# A minibinder on the helical face of a HEPN domain

Picture a valine near the end of a helix, a nonpolar spot on a surface crowded with aspartates and glutamates. It belonged to our target, the SAV-6107-like HEPN domain-containing protein from Nocardiaceae.

Here was the target sequence: MFEVMTNPVTGPTSGNSGKRGDVRNPASRRGSVLLDRADALLAQSVGAGGPADRFHSAYLAALRGAGAVLAAEGPAAGSKRTRTRNAWVLMAGAAPEFANWADYFAGHSGTRAAIEAGMSRTLTDLEADEFFVEVGRFLQAVEDHIGRGAGLDLRAS

And here was the starting 64-residue minibinder: VKKTRLEKFLFALVRAAESGRKPANLTPERLERLADITRRKGELSEATEKELRARIQRIRDEEQ

Folding the sequences together gives this model.
Amino acid sequence: MFEVMTNPVTGPTSGNSGKRGDVRNPASRRGSVLLDRADALLAQSVGAGGPADRFHSAYLAALRGAGAVLAAEGPAAGSKRTRTRNAWVLMAGAAPEFANWADYFAGHSGTRAAIEAGMSRTLTDLEADEFFVEVGRFLQAVEDHIGRGAGLDLRAS
Amino acid sequence: VKKTRLEKFLFALVRAAESGRKPANLTPERLERLADITRRKGELSEATEKELRARIQRIRDEEQ
Repeated sequence: MFEVMTNPVTGPTSGNSGKRGDVRNPASRRGSVLLDRADALLAQSVGAGGPADRFHSAYLAALRGAGAVLAAEGPAAGSKRTRTRNAWVLMAGAAPEFANWADYFAGHSGTRAAIEAGMSRTLTDLEADEFFVEVGRFLQAVEDHIGRGAGLDLRAS
Repeated sequence: VKKTRLEKFLFALVRAAESGRKPANLTPERLERLADITRRKGELSEATEKELRARIQRIRDEEQ
């Protein structure tokens, strides 16, 4: 009786794969839903009028991607002892493999703030398009992290 | 066997441009820029790039 499949929790360690790769896992399912929303926002950014609006819409997509990472990590990722609401800090803490991504996006927080304050003219089309591509690369990394396309799921089944 | 998310997205943008269902600012120049950036980031295979650029060139030619 090696089925044990429905008994993954009796596995060696409690920190096992339940939260990382299986969309049947509630945290992974919520992560996947948020990633789908990020995709929709990134697609919508293409139609925005100017480079500032395209950048802003893509930034919102990236924030949803960070949310997807946090959701996939489960409740521990949002420890109540953490006082920050900074998505990039939270993402880097919850998933260290995203630390470089977190630094990249945090570096754009000033540009986002300027746009939201109505400062319209610091972005070129090239800058907006570079950012768009980086958000797309980030969302691919998020998808791989959630495990929908990553392969092995550590939960024995 | 798997195109990256960006490769799939670039093809979707090109298809939209070919069909005329694109935002006015999704010009051939912007499509080329997106391809250039994606390749520089290592996210665009040589074979996929060749196909994308050929299709973008056709769009540019038809707009003349």

Every structure, and the effect of every mutation, came from computation rather than measurement. Each mutant was built on the best binder so far, the current lead, and compared with it.

## The nonpolar patch and its charged flanks

We began with p.Lys3Leu/p.Leu13Trp. Binder Lys3 had no steady contact, while Leu13, in the first helix, rested on that valine, target Val46. The pair was predicted to strengthen binding and became the current lead. Leu3 made no lasting contact, but Trp13 spanned target Val46 and Phe132, suggesting that its broad ring covered more nonpolar surface.

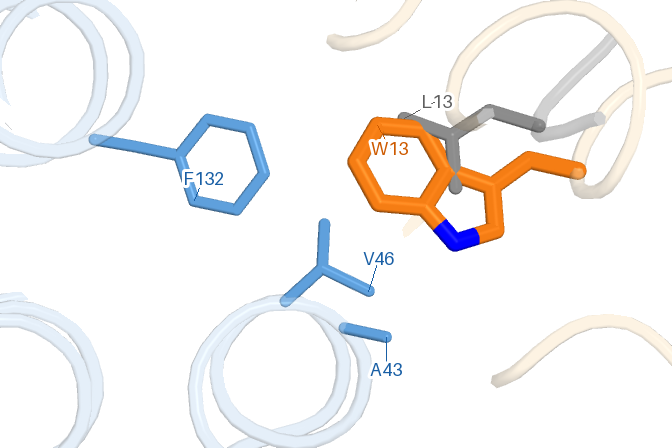
The p.Leu13Trp mutation near target Val46 and Phe132, with the old side chain gray, the new one orange and target residues blue. Each close-up shows one of several predicted models, with close polar atoms joined by dashes; the text follows the consensus of the predictions, so the two can differ.

Next came p.Arg30Lys/p.Ile37Val, in the second helix. Binder Arg30 hydrogen-bonded to the backbone of target Val46 and salt-bridged Asp129; Ile37 lay against target Asp129, Glu130 and Val133. This mutant was predicted to bind more weakly. Val37 kept its neighbors, but Lys30 lost both polar links while staying near the target's positive Arg54, a plausible cost.

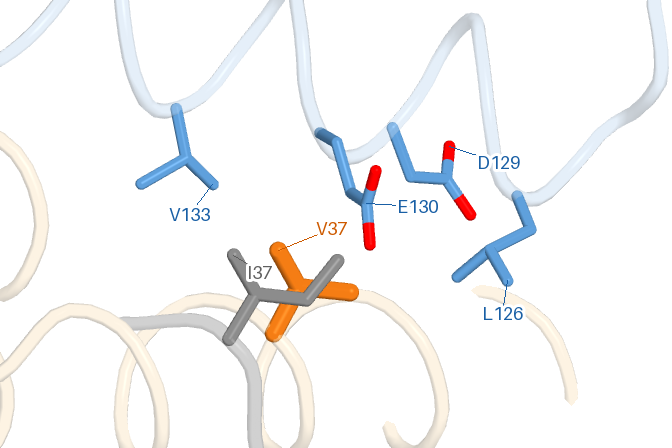
The p.Ile37Val mutation beside target Asp129, Glu130 and Val133.

In p.Arg5Gln/p.Leu26Lys, the binder's Arg5 had salt-bridged target Asp39 and Glu143, and its loop residue Leu26 had touched target Val46. The changes were predicted to diminish binding sharply. Gln5 hydrogen-bonded to target Asp39 but could form no salt bridges, and Lys26 left the valine. Either loss could have mattered.

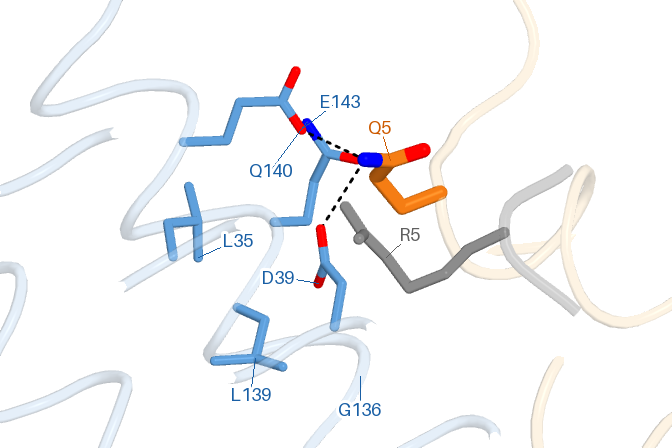
The p.Arg5Gln mutation among target Asp39, Gln140 and Glu143.

## The loop and the second helix

With p.Pro23Thr/p.Leu34Tyr, we changed a loop proline touching target Gly47 and a leucine against target Asp129. Weaker binding was predicted. Tyr34 added contacts with target Val46 and Phe132 and a hydrogen bond to Asp129, but Thr23 lost its contact. Perhaps the loop needed proline's rigidity, or the tyrosine fitted awkwardly.

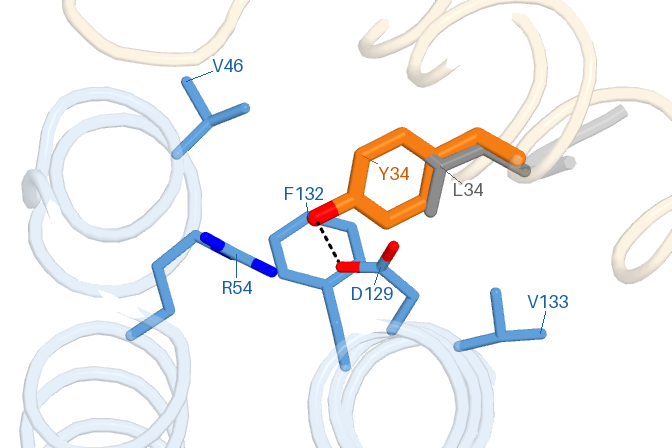
The p.Leu34Tyr mutation near target Val46, Asp129 and Phe132.

The mutant p.Leu26Ala/p.Ile37Ala trimmed the leucine on target Val46 and the isoleucine across target Asp129, Glu130 and Val133. It was predicted to weaken binding. Ala26 still reached the valine, but Ala37 retained only Asp129, and binder Arg30 lost its salt bridge. Thinner packing probably contributed.

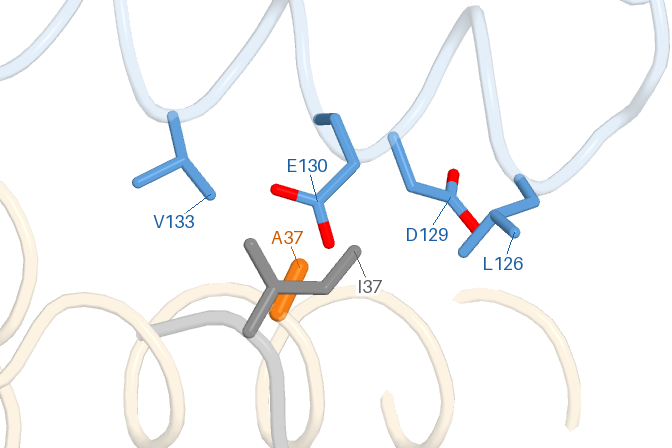
The p.Ile37Ala mutation opposite target Asp129, Glu130 and Val133.

Then came p.Trp13Leu/p.Leu26Tyr. Both original side chains touched target Val46, and the tryptophan also reached Phe132. The result was predicted to bind more weakly. Both replacements kept the valine contact, but Leu13 fell short of the phenylalanine, again suggesting a role for the larger ring.

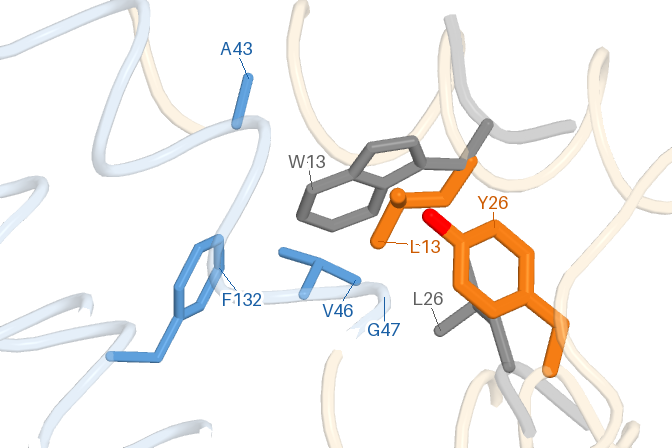
The p.Trp13Leu/p.Leu26Tyr mutations around target Val46 and Phe132.

In p.Ile37Leu/p.Glu43Asn, the isoleucine's contacts included target Val133, and the glutamate, just past the second helix, salt-bridged target Arg137. Together they were predicted to diminish binding. Leu37 missed the valine, neutral Asn43 gave up the bridge, and binder Arg40 lost its bridge to target Glu130. Both shape and charge may have counted.

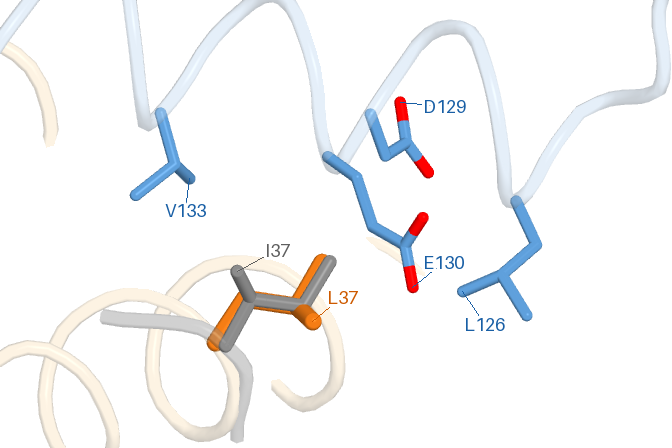
The p.Ile37Leu mutation alongside target Glu130 and Val133.

Consider p.Leu34Asp/p.Lys41Tyr. The leucine lay against target Asp129; the lysine salt-bridged target Glu134 and touched Val133 and Arg137. This mutant was predicted to bind far more weakly. Asp34 paired with target Arg54 but sat near the like-charged Asp129, which lost its bridge to binder Arg30. Tyr41 kept only target Val133. Disrupted charge pairing seemed a likely cause.

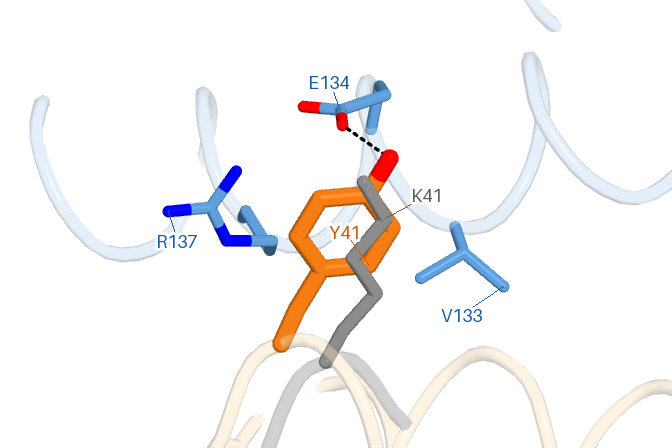
The p.Lys41Tyr mutation facing target Val133, Glu134 and Arg137.

## The first helix, the loop and the acidic rim

For p.Arg5Tyr/p.Asn25Gln, recall the arginine's bridges to target Asp39 and Glu143; the asparagine hydrogen-bonded to the backbone of target Gly47 and Ala48. The mutations were predicted to weaken binding. Tyr5 hydrogen-bonded to target Asp39 but offered no charge, and the longer Gln25 merely grazed the target loop, so both may have cost something.

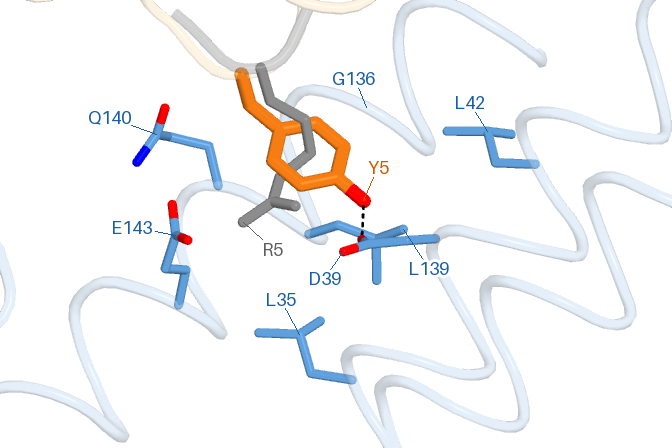
The p.Arg5Tyr mutation near target Asp39, Leu139 and Glu143.

The pair p.Leu26Asn/p.Arg40Gln replaced the leucine on target Val46 and the arginine bridging target Glu130. Binding was predicted to weaken greatly. Asn26 hardly reached the valine and Gln40 had no stable partner, apparently sacrificing a nonpolar contact and a charge pair at once.

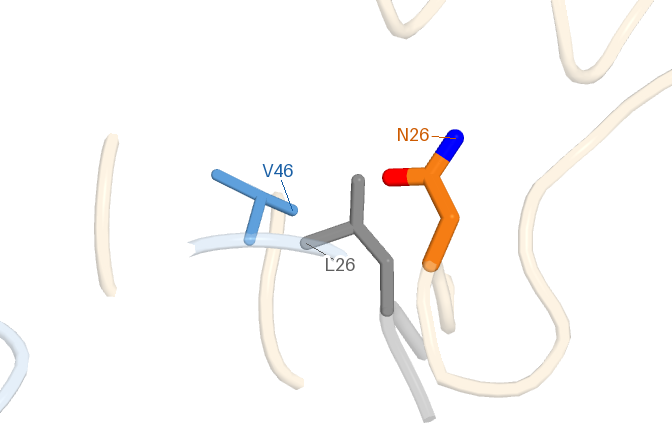
The p.Leu26Asn mutation next to target Val46.

In p.Phe9Lys/p.Ala35Val, the binder's phenylalanine had rested on target Leu42, Ala43 and Phe132, while its alanine had no steady contact. This combination was predicted to boost binding and became the current lead. Lys9 still lay along target Leu42 and Ala43 and now salt-bridged Asp39, while binder Arg5 gained a bridge to target Asp36. Lysine's hydrocarbon stem and charged tip probably suited this boundary between nonpolar and acidic surface, though Val35, still without contacts, might have helped indirectly.

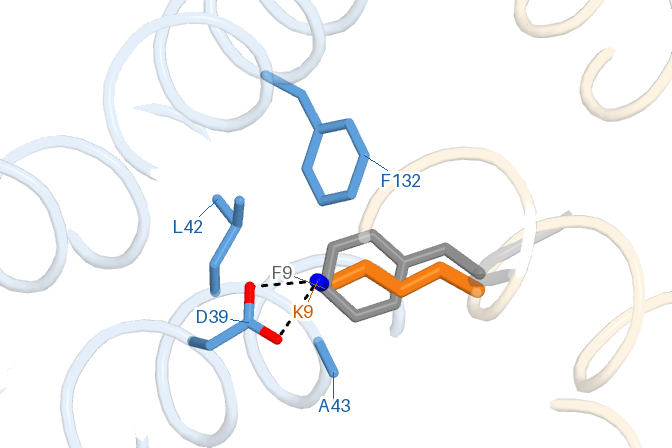
The p.Phe9Lys mutation beside target Asp39, Leu42 and Ala43.

Next, p.Arg40Ala/p.Lys41Met replaced the partners of target Glu130 and Glu134. It was predicted to bind more weakly. Ala40 made no lasting contact; Met41 lay against target Val133, Glu134 and Arg137, but that packing apparently could not replace the salt bridges.

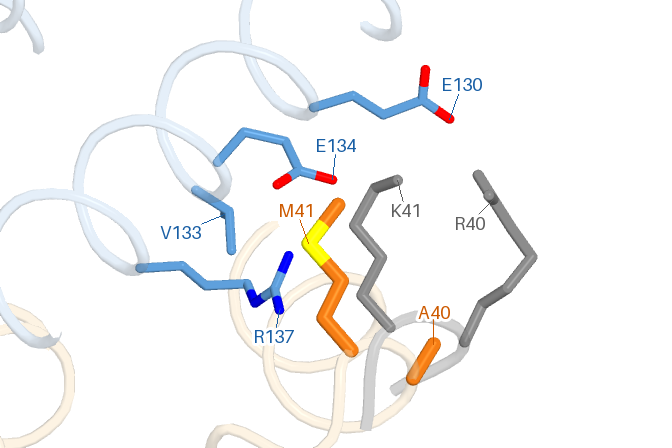
The p.Arg40Ala/p.Lys41Met mutations opposite target Glu130, Glu134 and Arg137.

With p.Arg5Leu/p.Leu6Lys, we altered the arginine bridging target Asp36, Asp39 and Glu143, and the leucine against target Val133, Gly136 and Arg137. The mutant was predicted to diminish binding drastically. It could not be placed reliably on the target, so its contacts were unknown. Stripping charge from an acidic cluster while adding it near an arginine was a plausible explanation.

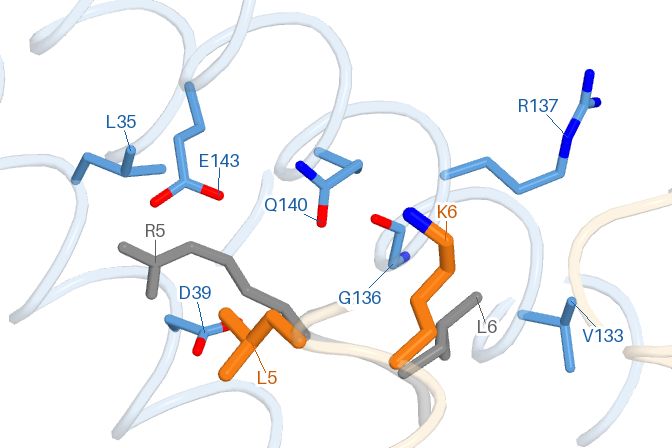
The p.Arg5Leu/p.Leu6Lys mutations, overlaid on the current lead's pose, near target Asp39, Arg137 and Glu143.

## Along the second helix

In p.Ile37Phe/p.Glu43Gln, the isoleucine had covered target Asp129, Glu130 and Val133, and the glutamate had bridged target Arg137. Binding was predicted to stay about the same, and the current lead stood. Phe37 additionally reached target Leu126, while Gln43 touched target Arg137 and Gln140 without a salt bridge. Gains and losses may have canceled.

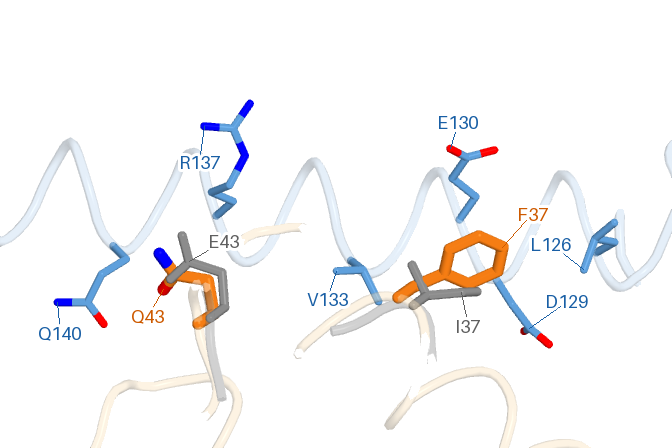
The p.Ile37Phe/p.Glu43Gln mutations near target Leu126, Val133 and Arg137.

Take p.Arg30Ile/p.Leu34Arg. Both original residues contacted target Asp129, and the arginine also bonded to the backbone of target Val46. This mutant was predicted to bind much more weakly. No trustworthy binding arrangement emerged, so we could only suspect that an arginine one turn along was no substitute for binder Arg30.

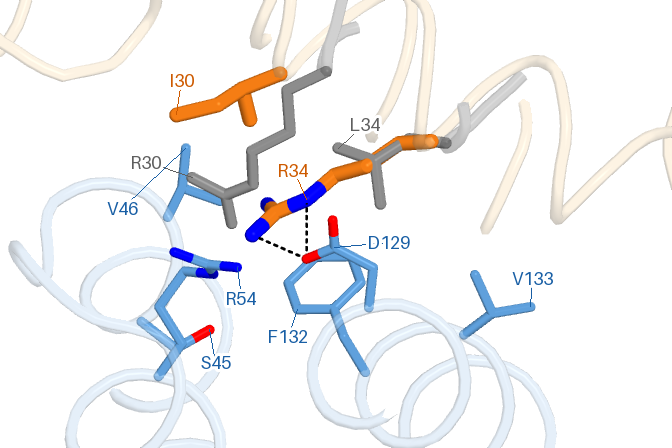
The p.Arg30Ile/p.Leu34Arg mutations around target Val46, Arg54 and Asp129.

The mutant p.Leu34Gln/p.Lys41Ile again changed the leucine on target Asp129 and the lysine bridging target Glu134. It was predicted to weaken binding severely. Gln34 touched target Phe132 instead, and Ile41 kept only target Arg137. The lost bridge and a polar group against an aromatic ring may both have hurt.

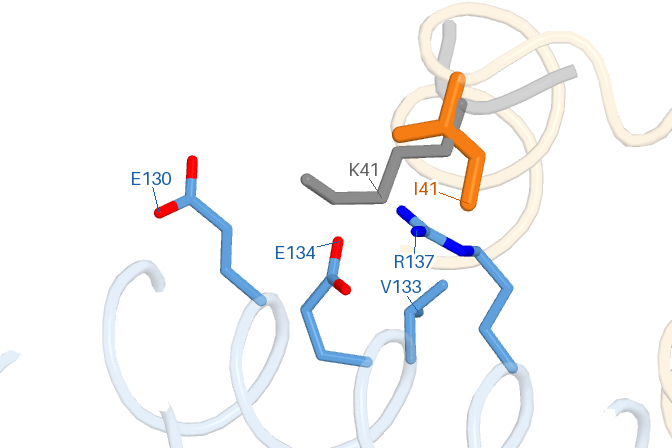
The p.Lys41Ile mutation facing target Glu134 and Arg137.

## The amino terminus

In p.Thr4Arg/p.Ala17Met, the threonine just before the first helix had only brushed target Gln140, and the alanine had no steady contact. The mutant was predicted to bind more tightly and became the current lead. Arg4 lay against target Gln140 and salt-bridged Asp144, probably extending the charge pairing, although an indirect effect of Met17, which made no steady contact, remained possible.

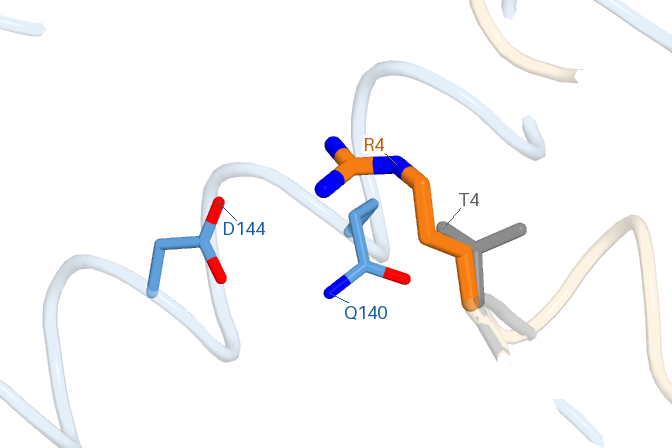
The p.Thr4Arg mutation beside target Gln140 and Asp144.

That was the best design overall, carrying p.Lys3Leu/p.Thr4Arg/p.Phe9Lys/p.Leu13Trp/p.Ala17Met/p.Ala35Val. Its modelled interface was confident, and it was predicted to bind far more tightly than the starting binder.

Its sequence was: VKLRRLEKKLFAWVRAMESGRKPANLTPERLERLVDITRRKGELSEATEKELRARIQRIRDEEQ

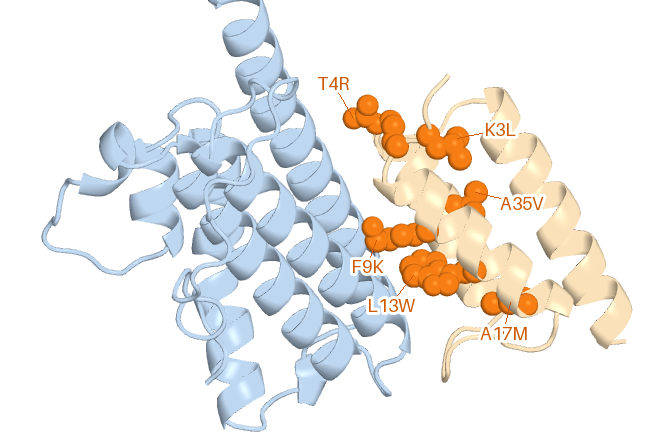
The whole final complex, with the target pale blue, the binder pale orange and side chains differing from the start as orange spheres.

## What the target wanted

Because mutations came in pairs, each preference was an inference. The predictions favored positive side chains at binder positions 4, 5 and 9, facing target Asp36, Asp39, Glu143 and Asp144. Around target Val46 and Phe132, they favored a large aromatic at binder position 13 and leucine at 26, with Pro23 and Asn25 retained in the binder's loop.

Along the binder's second helix, they favored Arg30, Arg40 and Lys41 opposite target Asp129, Glu130 and Glu134, leucine at 34, and isoleucine or possibly phenylalanine at 37. They disfavored neutralizing those positive residues or binder Arg5, shrinking position 37, and putting polar or charged side chains at binder positions 26 and 34.